A phenylalanine on one of the target's strands lies where two helices of the starting binder meet the site, next to a largely hydrophobic pocket. The target is a bacterial nuclear transport factor 2 family protein, and the design is a 65-residue minibinder. Every structure and effect here is computed by a predictive model, not measured.

Target sequence: MMQSNKEIAVSFLKDVSSGNVFEAYEKYASIEFKHHNLYYKGDLISLRNGMYESQQNFPHKILEVKQIIAEGDTVMTHSHVKLKQDDLGFILAHIFKIKDGKIIELWDFGQVIIENSPNENGPF

Starting binder: MRLSGPRYEAEIRRAVAIVVERYPGASPEEAERLVRDLASLALSFGASPSLDMQVEYALQQARRR

In silico complex, binder last:
């Protein structure tokens, strides 16, 4: 049975969270993958290499998917990211476009978590 | 250390300058470490934080020391 688009997005993030960046891309990214991180060239290799190089200093990092929505080819994940278990952390959202079981396009969004926020509902 | 292109490095330098201005208790070296920790952590998941996010996260970390 094939993985759902939600499962593919979560599995990609799980492999990346574990430091298995090249494996994540090999398993789940299309050769025609493109991304929208505005600070990098938009091809697979540029982002993959940046992700690989940056992960080496964070052996205890955590990404927890708090919400996930899928419709058609699109999946959105809403996640809590921490440097380590006791970190307040920050928010990342990712949008994946997936075709034929492979990620073909990725968007990223970040949000800071505010200490002493007047919002009693918190970030999640 | 050479994790991003010249534009992102310029953004990091701007964030560091703002942190030092707003929280003089942090040395320039400490401010850079805090900013780069967020940038690197976010990039490990394929994301790059905005200037505002870099500054606010770094200030929060500096205040918690």
């Amino acid at each position: 049975m094939m993985q759902s688009n939600k499962e593919i997005a979560v599995s990609f993030l799980k492999d990346v969270s574990s430091g298995n960046v090249f494996e994540a891309y090999e398993k789940y990214a299309s050769i025609e993958f493109k991304h929208h991180n505005l600070y990098y060239k938009g091809d697979l290799i540029s982002l993959r290499n940046g992700m690989y190089e940056s992960q080496q200093n964070f052996p205890h990092k955590i990404l927890e998917v708090k919400q996930i929505i899928a419709e058609g080819d699109t999946v959105m994940t809403h996640s809590h990211v921490k440097l380590k278990q006791d970190d307040l952390g920050f928010i990342l959202a990712h949008i994946f476009k997936i075709k034929d079981g492979k990620i073909i396009e990725l968007w990223d969004f970040g949000q800071v978590i505010i200490e002493n926020s007047p919002n009693e509902n918190g970030p999640f | 250390m050479r994790l991003s292109g010249p534009r992102y490095e310029a953004e990091i330098r701007r964030a560091v300058a703002i942190v030092v201005e707003r929280y003089p208790g942090a040395s320039p070296e400490e401010a850079e470490r805090l900013v780069r920790d967020l940038a690197s952590l976010a990039l490990s998941f394929g994301a790059s934080p905005s200037l505002d996010m870099q500054v606010e996260y770094a200030l929060q970390q500096a205040r918690r020391r």

That phenylalanine is target F90. Binder helix 2 lays L41 against it and puts F45 in the pocket, the following loop meets target N37 and D108, and helix 3 runs past target V112. Each trial makes replacements in the baseline, the best binder so far.

Trial 1 is G5D, at a loop glycine that grazes target Y39. The mutant's predicted binding is preserved, and the baseline stands. D5 rests against that tyrosine and forms a backbone-to-backbone hydrogen bond with it, but binder L43 leaves target G50 and S54, so gain and loss may cancel.

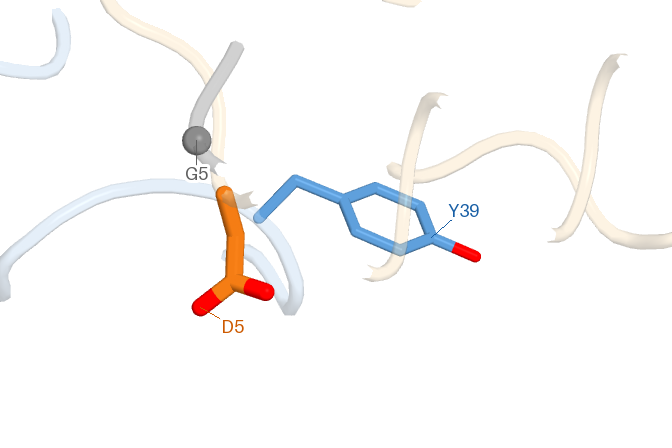
G5D beside target Y39, with the old side chain in gray, the new in orange and target residues in blue. Throughout, dashed lines are the polar contacts of just the one model drawn; the discussion ignores those that don't recur across predictions.

Trial 2 is Y8L+D37A. Y8 in helix 1 leans on target Y39, and D37 in helix 2 brushes target F58. When the pair is modeled, the complex is greatly destabilized. The binder has no reliable placement, so new contacts cannot be read. Lost aromatic packing is one possible cause, though the missing aspartate could also matter.

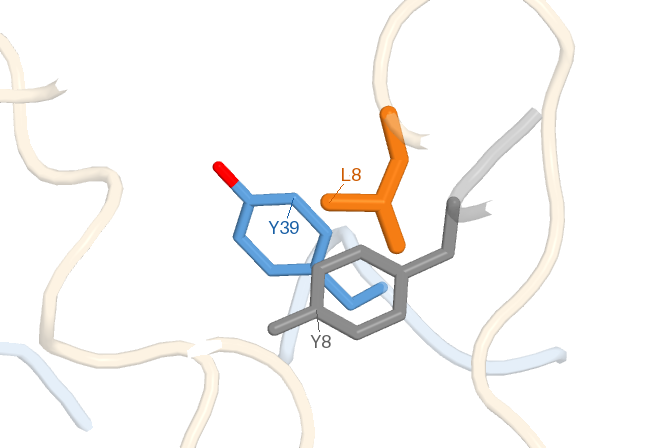
Y8L with target Y39.

Trial 3, A47G+S48Q, alters the loop after helix 2. A47 touches target L92 and D108, while S48 touches target Y39 and hydrogen-bonds to target N37 and, through its backbone, D108. If both are engineered in, the target is expected to find a far looser partner. The model settles on no clear arrangement. Glycine may cost packing and make the loop too flexible, but it is not tested alone.

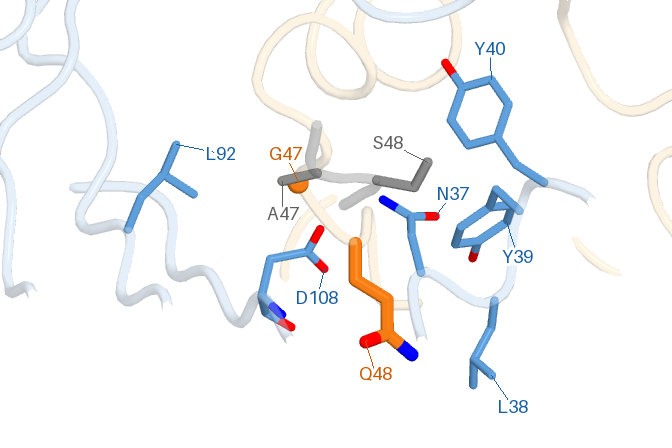
A47G+S48Q among target N37, Y39, L92 and D108.

Trial 4 is D37G+L41Q. D37 only skims target F58, whereas L41 nestles among target F58, K61, V81, L83 and F90. Against the baseline, the pair is predicted to make a much poorer binder, whose position is uncertain. A polar amide probably suits this greasy patch badly, and glycine may also weaken the helix.

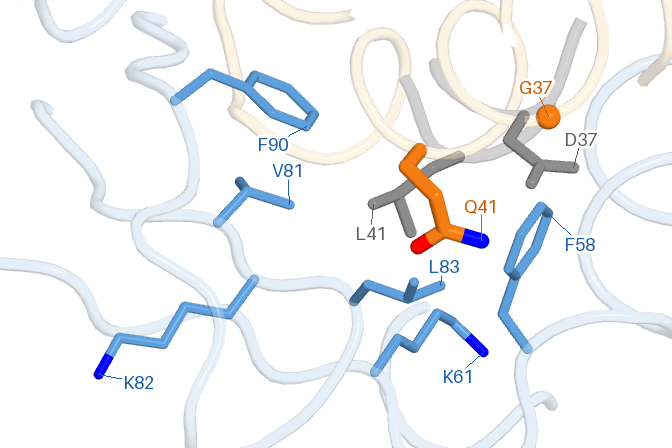
D37G+L41Q laid onto the baseline's pose, with target F58, V81, L83 and F90.

Trial 5 is F45Y+M53F+Y57H. F45 fills the pocket of target V16, S17, K61, L63, V81 and L92. In helix 3, M53 covers target F90 and G110 through V112, and Y57 hydrogen-bonds to target D87. The mutant's predicted binding is sharply diminished, and no dependable complex emerges. A rigid ring may fit poorly where methionine could bend, but the three effects cannot be separated.

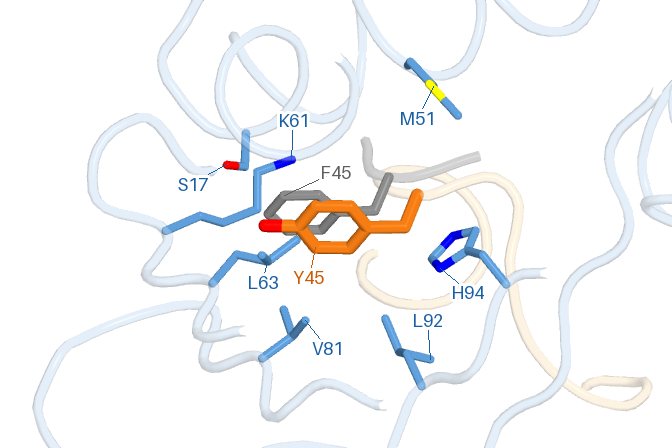
F45Y among target S17, K61, L63, V81 and L92.

Trial 6 is S40A, in helix 2. The serine contacts target F58, and its backbone hydrogen-bonds to target S54. When the replacement is modeled, the complex is stabilized, and this becomes the baseline. A40 keeps the ring contact without the hydrogen bond, binder D37 settles against target F58, and binder S44 gains a hydrogen bond to target K61. Alanine favors helices and may steady this stretch beside a nonpolar neighbor.

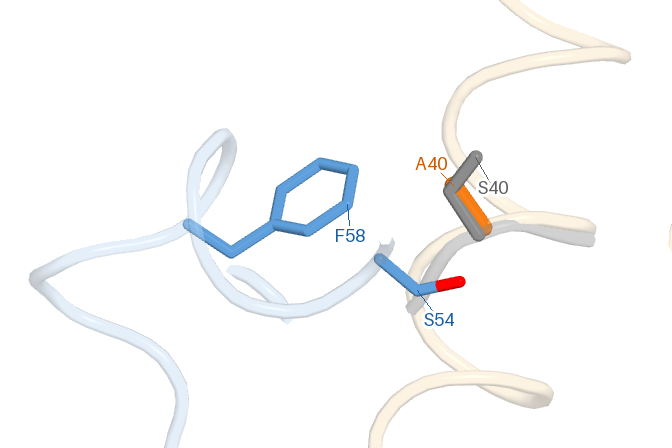
S40A with target S54 and F58.

Trial 7 is D37A+L43P+F45W, all in helix 2. D37 meets target F58, L43 meets target Y40, and F45 occupies the pocket, its backbone bonded to target H94. If these are built in, the target is predicted to find a much looser partner. No trustworthy structure results. Proline disrupts helices and tryptophan may overfill the pocket, so there is more than one plausible cause.

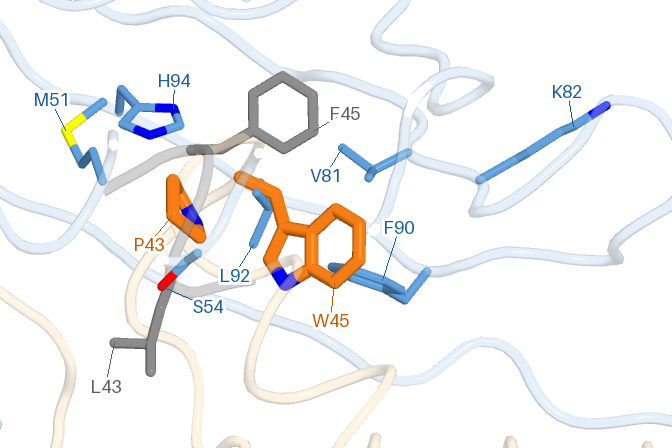
L43P+F45W laid onto the baseline's pose, with target S54, V81, F90, L92 and H94.

Trial 8 is S4D+G5D+A62L. Neither the two N-terminal loop residues nor A62 in helix 3 touches the target consistently. Against the baseline, the set is predicted to give a better binder, and all three are carried forward. Only D5 reaches the target, just brushing its Y39. Binder R7 leaves that tyrosine, while binder Q61 gains a hydrogen bond to target K84. The replaced residues' contacts do not explain the gain, which may be indirect.

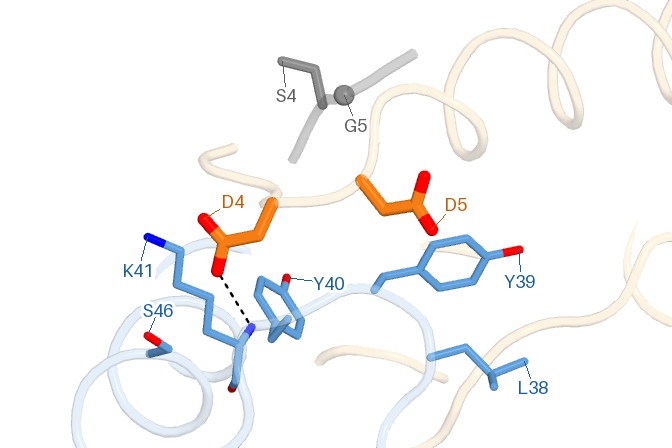
S4D+G5D near target L38, Y39 and Y40, with the old binder laid onto the new pose.

Trial 9 is D5L+L43H. D5 lightly touches target Y39, and L43 lies against target Y40. The mutant's computed binding is preserved, so the baseline is kept. L5 makes no lasting contact, while H43 touches both tyrosines and hydrogen-bonds to target Y40. This edge of the site seems to accept a polar ring about as readily as leucine.

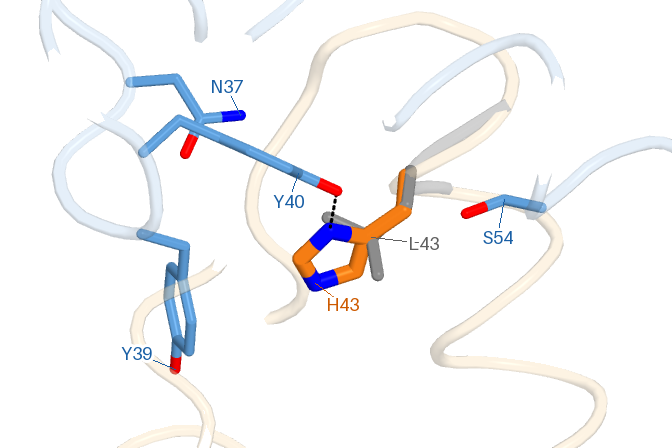
L43H with target N37, Y39, Y40 and S54.

Trial 10 is L41W+S44E. L41 sits in the patch between target F58 and F90, and S44 lies against target S54 and Q55. When the pair is modeled, the complex is strongly destabilized. W41 trades target K61 for K82, E44 forms a salt bridge with target K61, and binder A42 and A47 lose target F90 and D108, respectively. The bulky indole may lever its neighbors away, and the salt bridge does not rescue the pair.

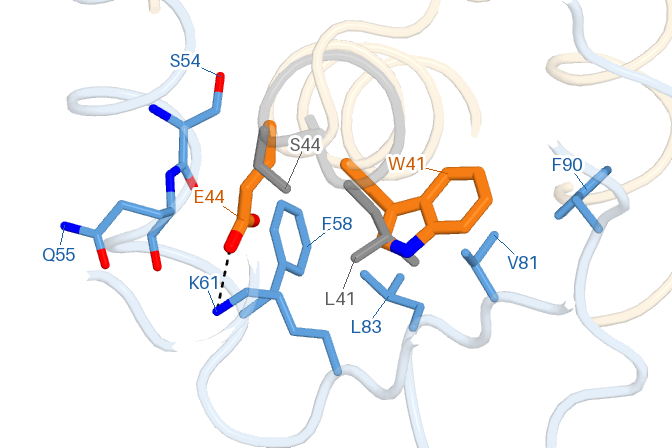
L41W+S44E among target S54, Q55, F58, K61 and F90.

Trial 11, L3F+P49A, changes loop residues that rest on target Y40 and Y39, respectively. If both are introduced, the target is expected to find a tighter partner, and the pair joins the baseline. F3 only grazes its tyrosine, and A49 has no persistent contact. Elsewhere, binder M1 reaches target E53, binder L43 reaches target G50, and the backbone of binder A40 bonds to target S54. The altered loops may let helix 2 seat better, though neither replacement can be credited alone.

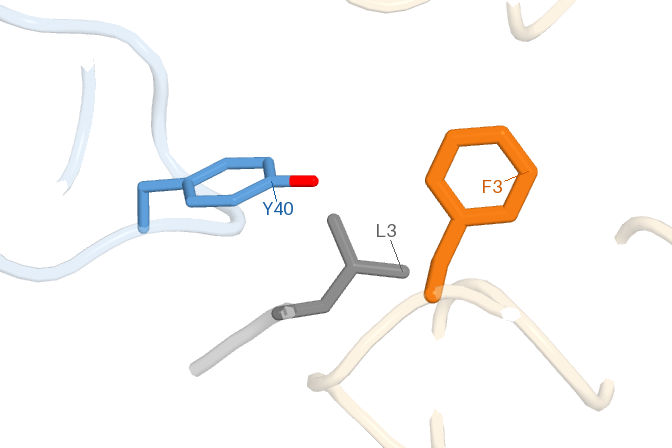
L3F beside target Y40, with the old binder laid onto the new pose.

Trial 12 is L41K, at the leucine surrounded by target F58, K61, V81, L83 and F90. Against the baseline, it is predicted to leave a far poorer binder. K41 keeps part of that packing but loses target V81 and K61. This single replacement isolates the position, and the likely cost is a positive charge placed among hydrophobic groups and near a target lysine.

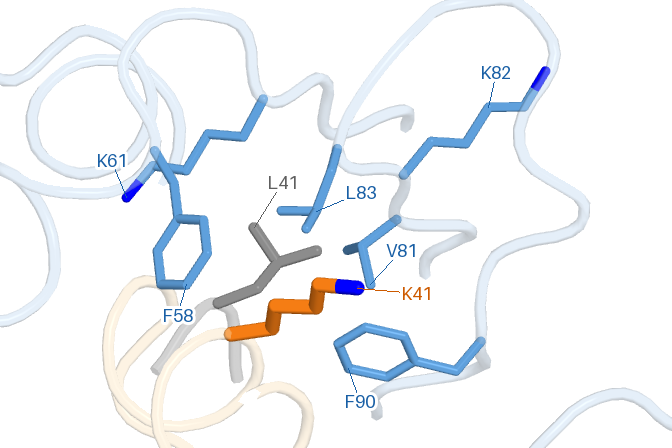
L41K among target F58, K61, V81, L83 and F90.

Trial 13 is F3L+D5N+E56L. F3 skims target Y40, D5 rests on target Y39, and E56 in helix 3 contacts target V112 and I114, near the like charge of target E115. The mutant's predicted binding is diminished. L3 stays marginal, N5 adds a hydrogen bond to the backbone of target Y39, and L56 loses target I114. That lost packing, or the reversal at position 3, may outweigh any relief of repulsion.

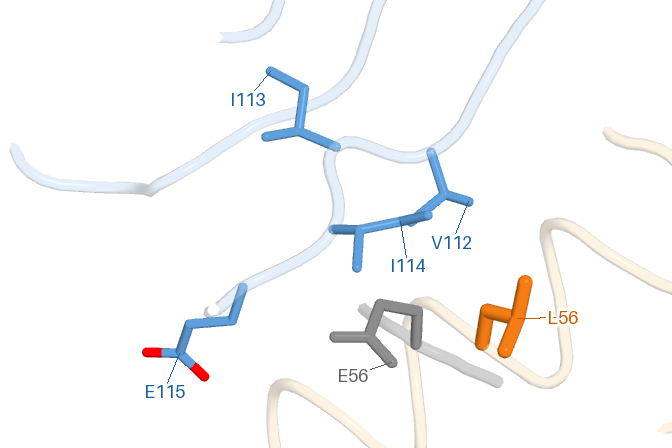
E56L with target V112, I113, I114 and E115.

Trial 14 is A42Q+Q61E. A42 in helix 2 faces target F90, and Q61 in helix 3 hydrogen-bonds to target K84 and D87. When these are modeled, the complex is severely destabilized. Q42 still touches the ring, but E61 loses both partners. Glutamate lacks the amide's hydrogen-bond donor and may be repelled by target D87, and crowding at position 42 could contribute.

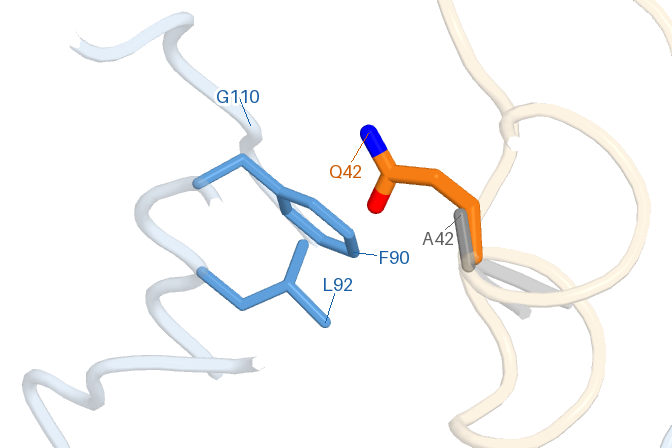
A42Q with target F90, L92 and G110.

Trial 15 is A42F+S44T+D52F. A42 abuts target F90, S44 touches target Q55 and hydrogen-bonds to target S54 and K61, and D52 in helix 3 just reaches target V112. If all three are engineered in, the target is predicted to find a far looser partner. The binder cannot be placed with confidence. Each replacement adds bulk, which the close-fitting face of helix 2 may have no room for.

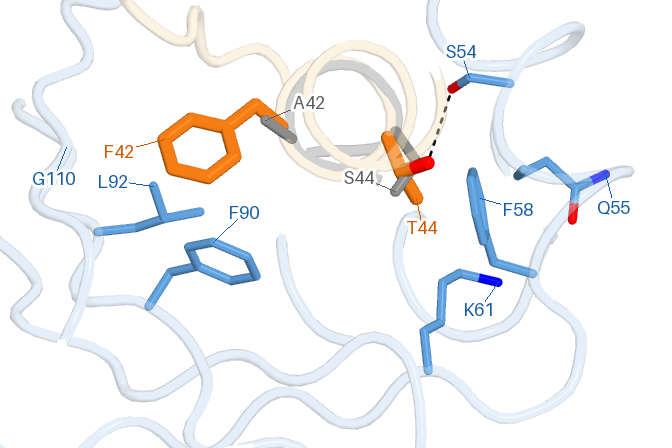
A42F+S44T among target S54, Q55, K61, F90 and L92.

Trial 16 is A42V+A47M. The first alanine touches target F90, and the second target L92 and D108. Against the baseline, the pair is predicted to make a poorer binder. M47 keeps its neighbors and extends to target F109 and G110, yet binder V42 and L41 both lose target F90. The larger side chains may lift helix 2 off that ring.

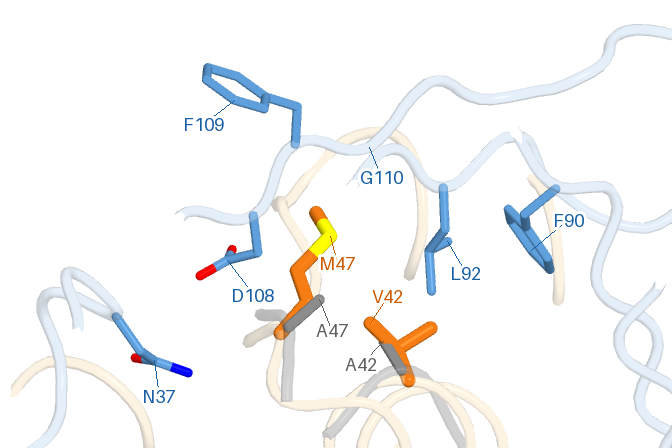
A42V+A47M with target F90, L92, D108, F109 and G110.

Trial 17 is A40H. The alanine lies against target F58, its backbone bonded to target S54. The mutant's predicted binding is preserved, and the baseline retains alanine. H40 touches both residues and hydrogen-bonds to the serine, while binder S44 loses its own backbone bond there. The position apparently has room for a ring, with one interaction exchanged for another.

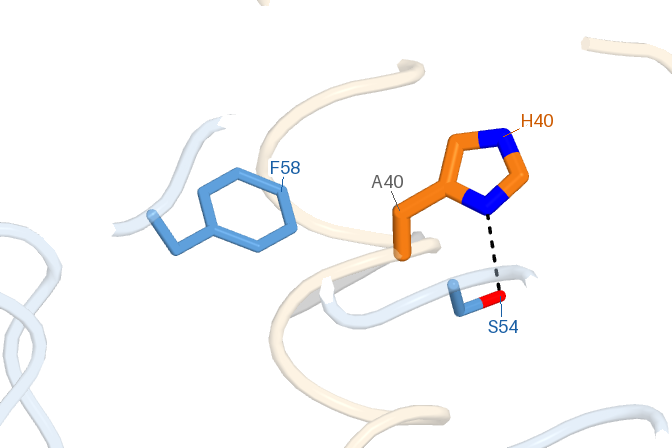
A40H with target S54 and F58.

Trial 18 is D37E, which lengthens an acidic side chain resting on target F58. When it is modeled, the complex is essentially unaffected, and the baseline stands. E37 shifts to target L83, and binder R64 gains a salt bridge with target D87. This position probably lies on the rim, where either acid can keep its charge in water.

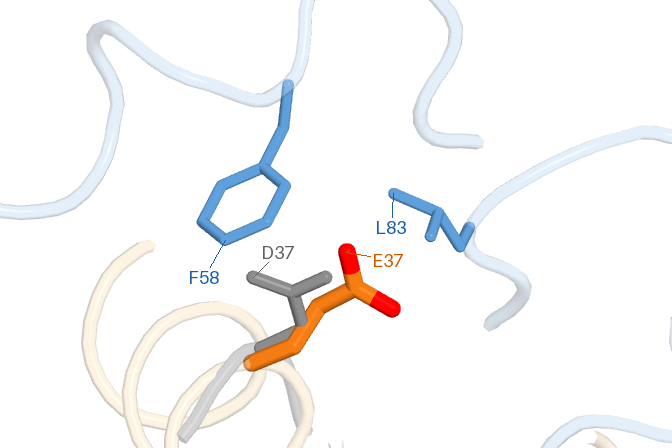
D37E with target F58 and L83.

Trial 19 is F45Y+S48Q. F45 sits in the pocket that includes target S17, and S48 hydrogen-bonds to target N37 and touches target Y39. If both are built in, the target is expected to find a roughly unchanged partner, and neither is kept. Y45 retains the pocket contacts and adds a hydrogen bond to target S17. Q48 bonds to the backbone of target L38 and, through its own backbone, to target D108. Their tolerance here suggests that A47G drives the loss in trial 3, and M53F or Y57H that in trial 5, although the baseline has since changed.

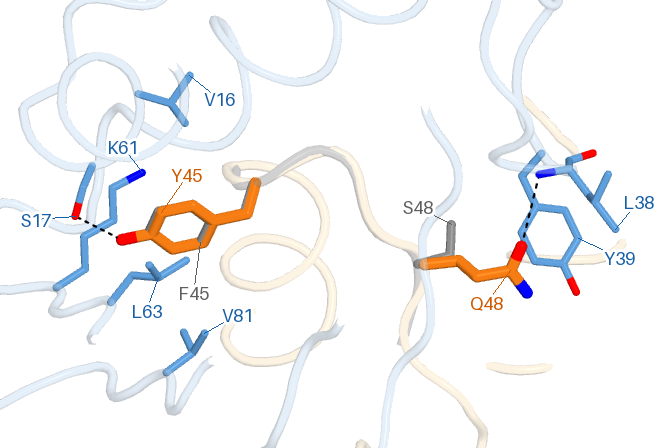
F45Y+S48Q among target V16, S17, L38, Y39 and V81.

The best design overall is the baseline from trial 11, L3F+S4D+G5D+S40A+P49A+A62L. It is predicted to bind far better than the start, with a confidently modeled interface.

Final binder: MRFDDPRYEAEIRRAVAIVVERYPGASPEEAERLVRDLAALALSFGASASLDMQVEYALQQLRRR

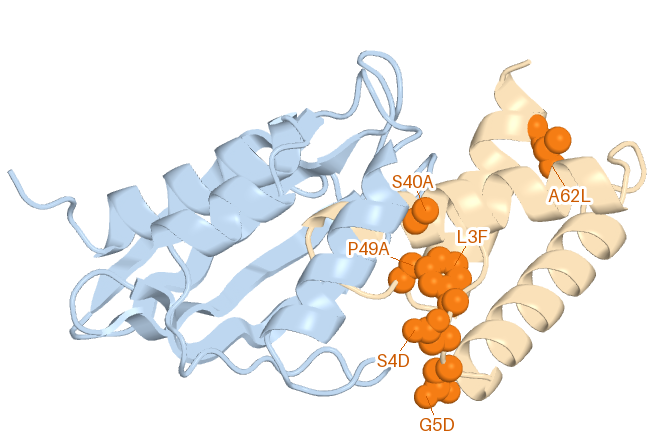
The whole final complex, with the target in pale blue, the binder in pale orange and side chains that differ from the start as orange spheres.

The predictions favor a binder anchored by helix 2, with leucine at 41 between target F58 and F90, and phenylalanine, or apparently tyrosine, at 45 in the pocket. Around these anchors they favor small residues, namely binder A42, S44 and A47, and alanine over serine at 40, the only gain traced to a single replacement. Helix 3 supplies flexible, nonpolar M53 over target F90, E56 along target V112 and I114, and the neutral amide of Q61 between target K84 and D87.

The binder's edges are more permissive, accepting glutamate at 37, histidine at 40 or 43, and glutamine at 48. Its other gains come from grouped replacements that hardly touch the target, whereas an extra hydrogen bond or salt bridge often brings no predicted benefit. The clearest thing to avoid is lysine at 41. On the weaker evidence of combined replacements, the predictions also disfavor glutamine or tryptophan there, added bulk at 42 and 44, glycine or proline in helix 2, glycine at 47, and an acid at 61 facing target D87.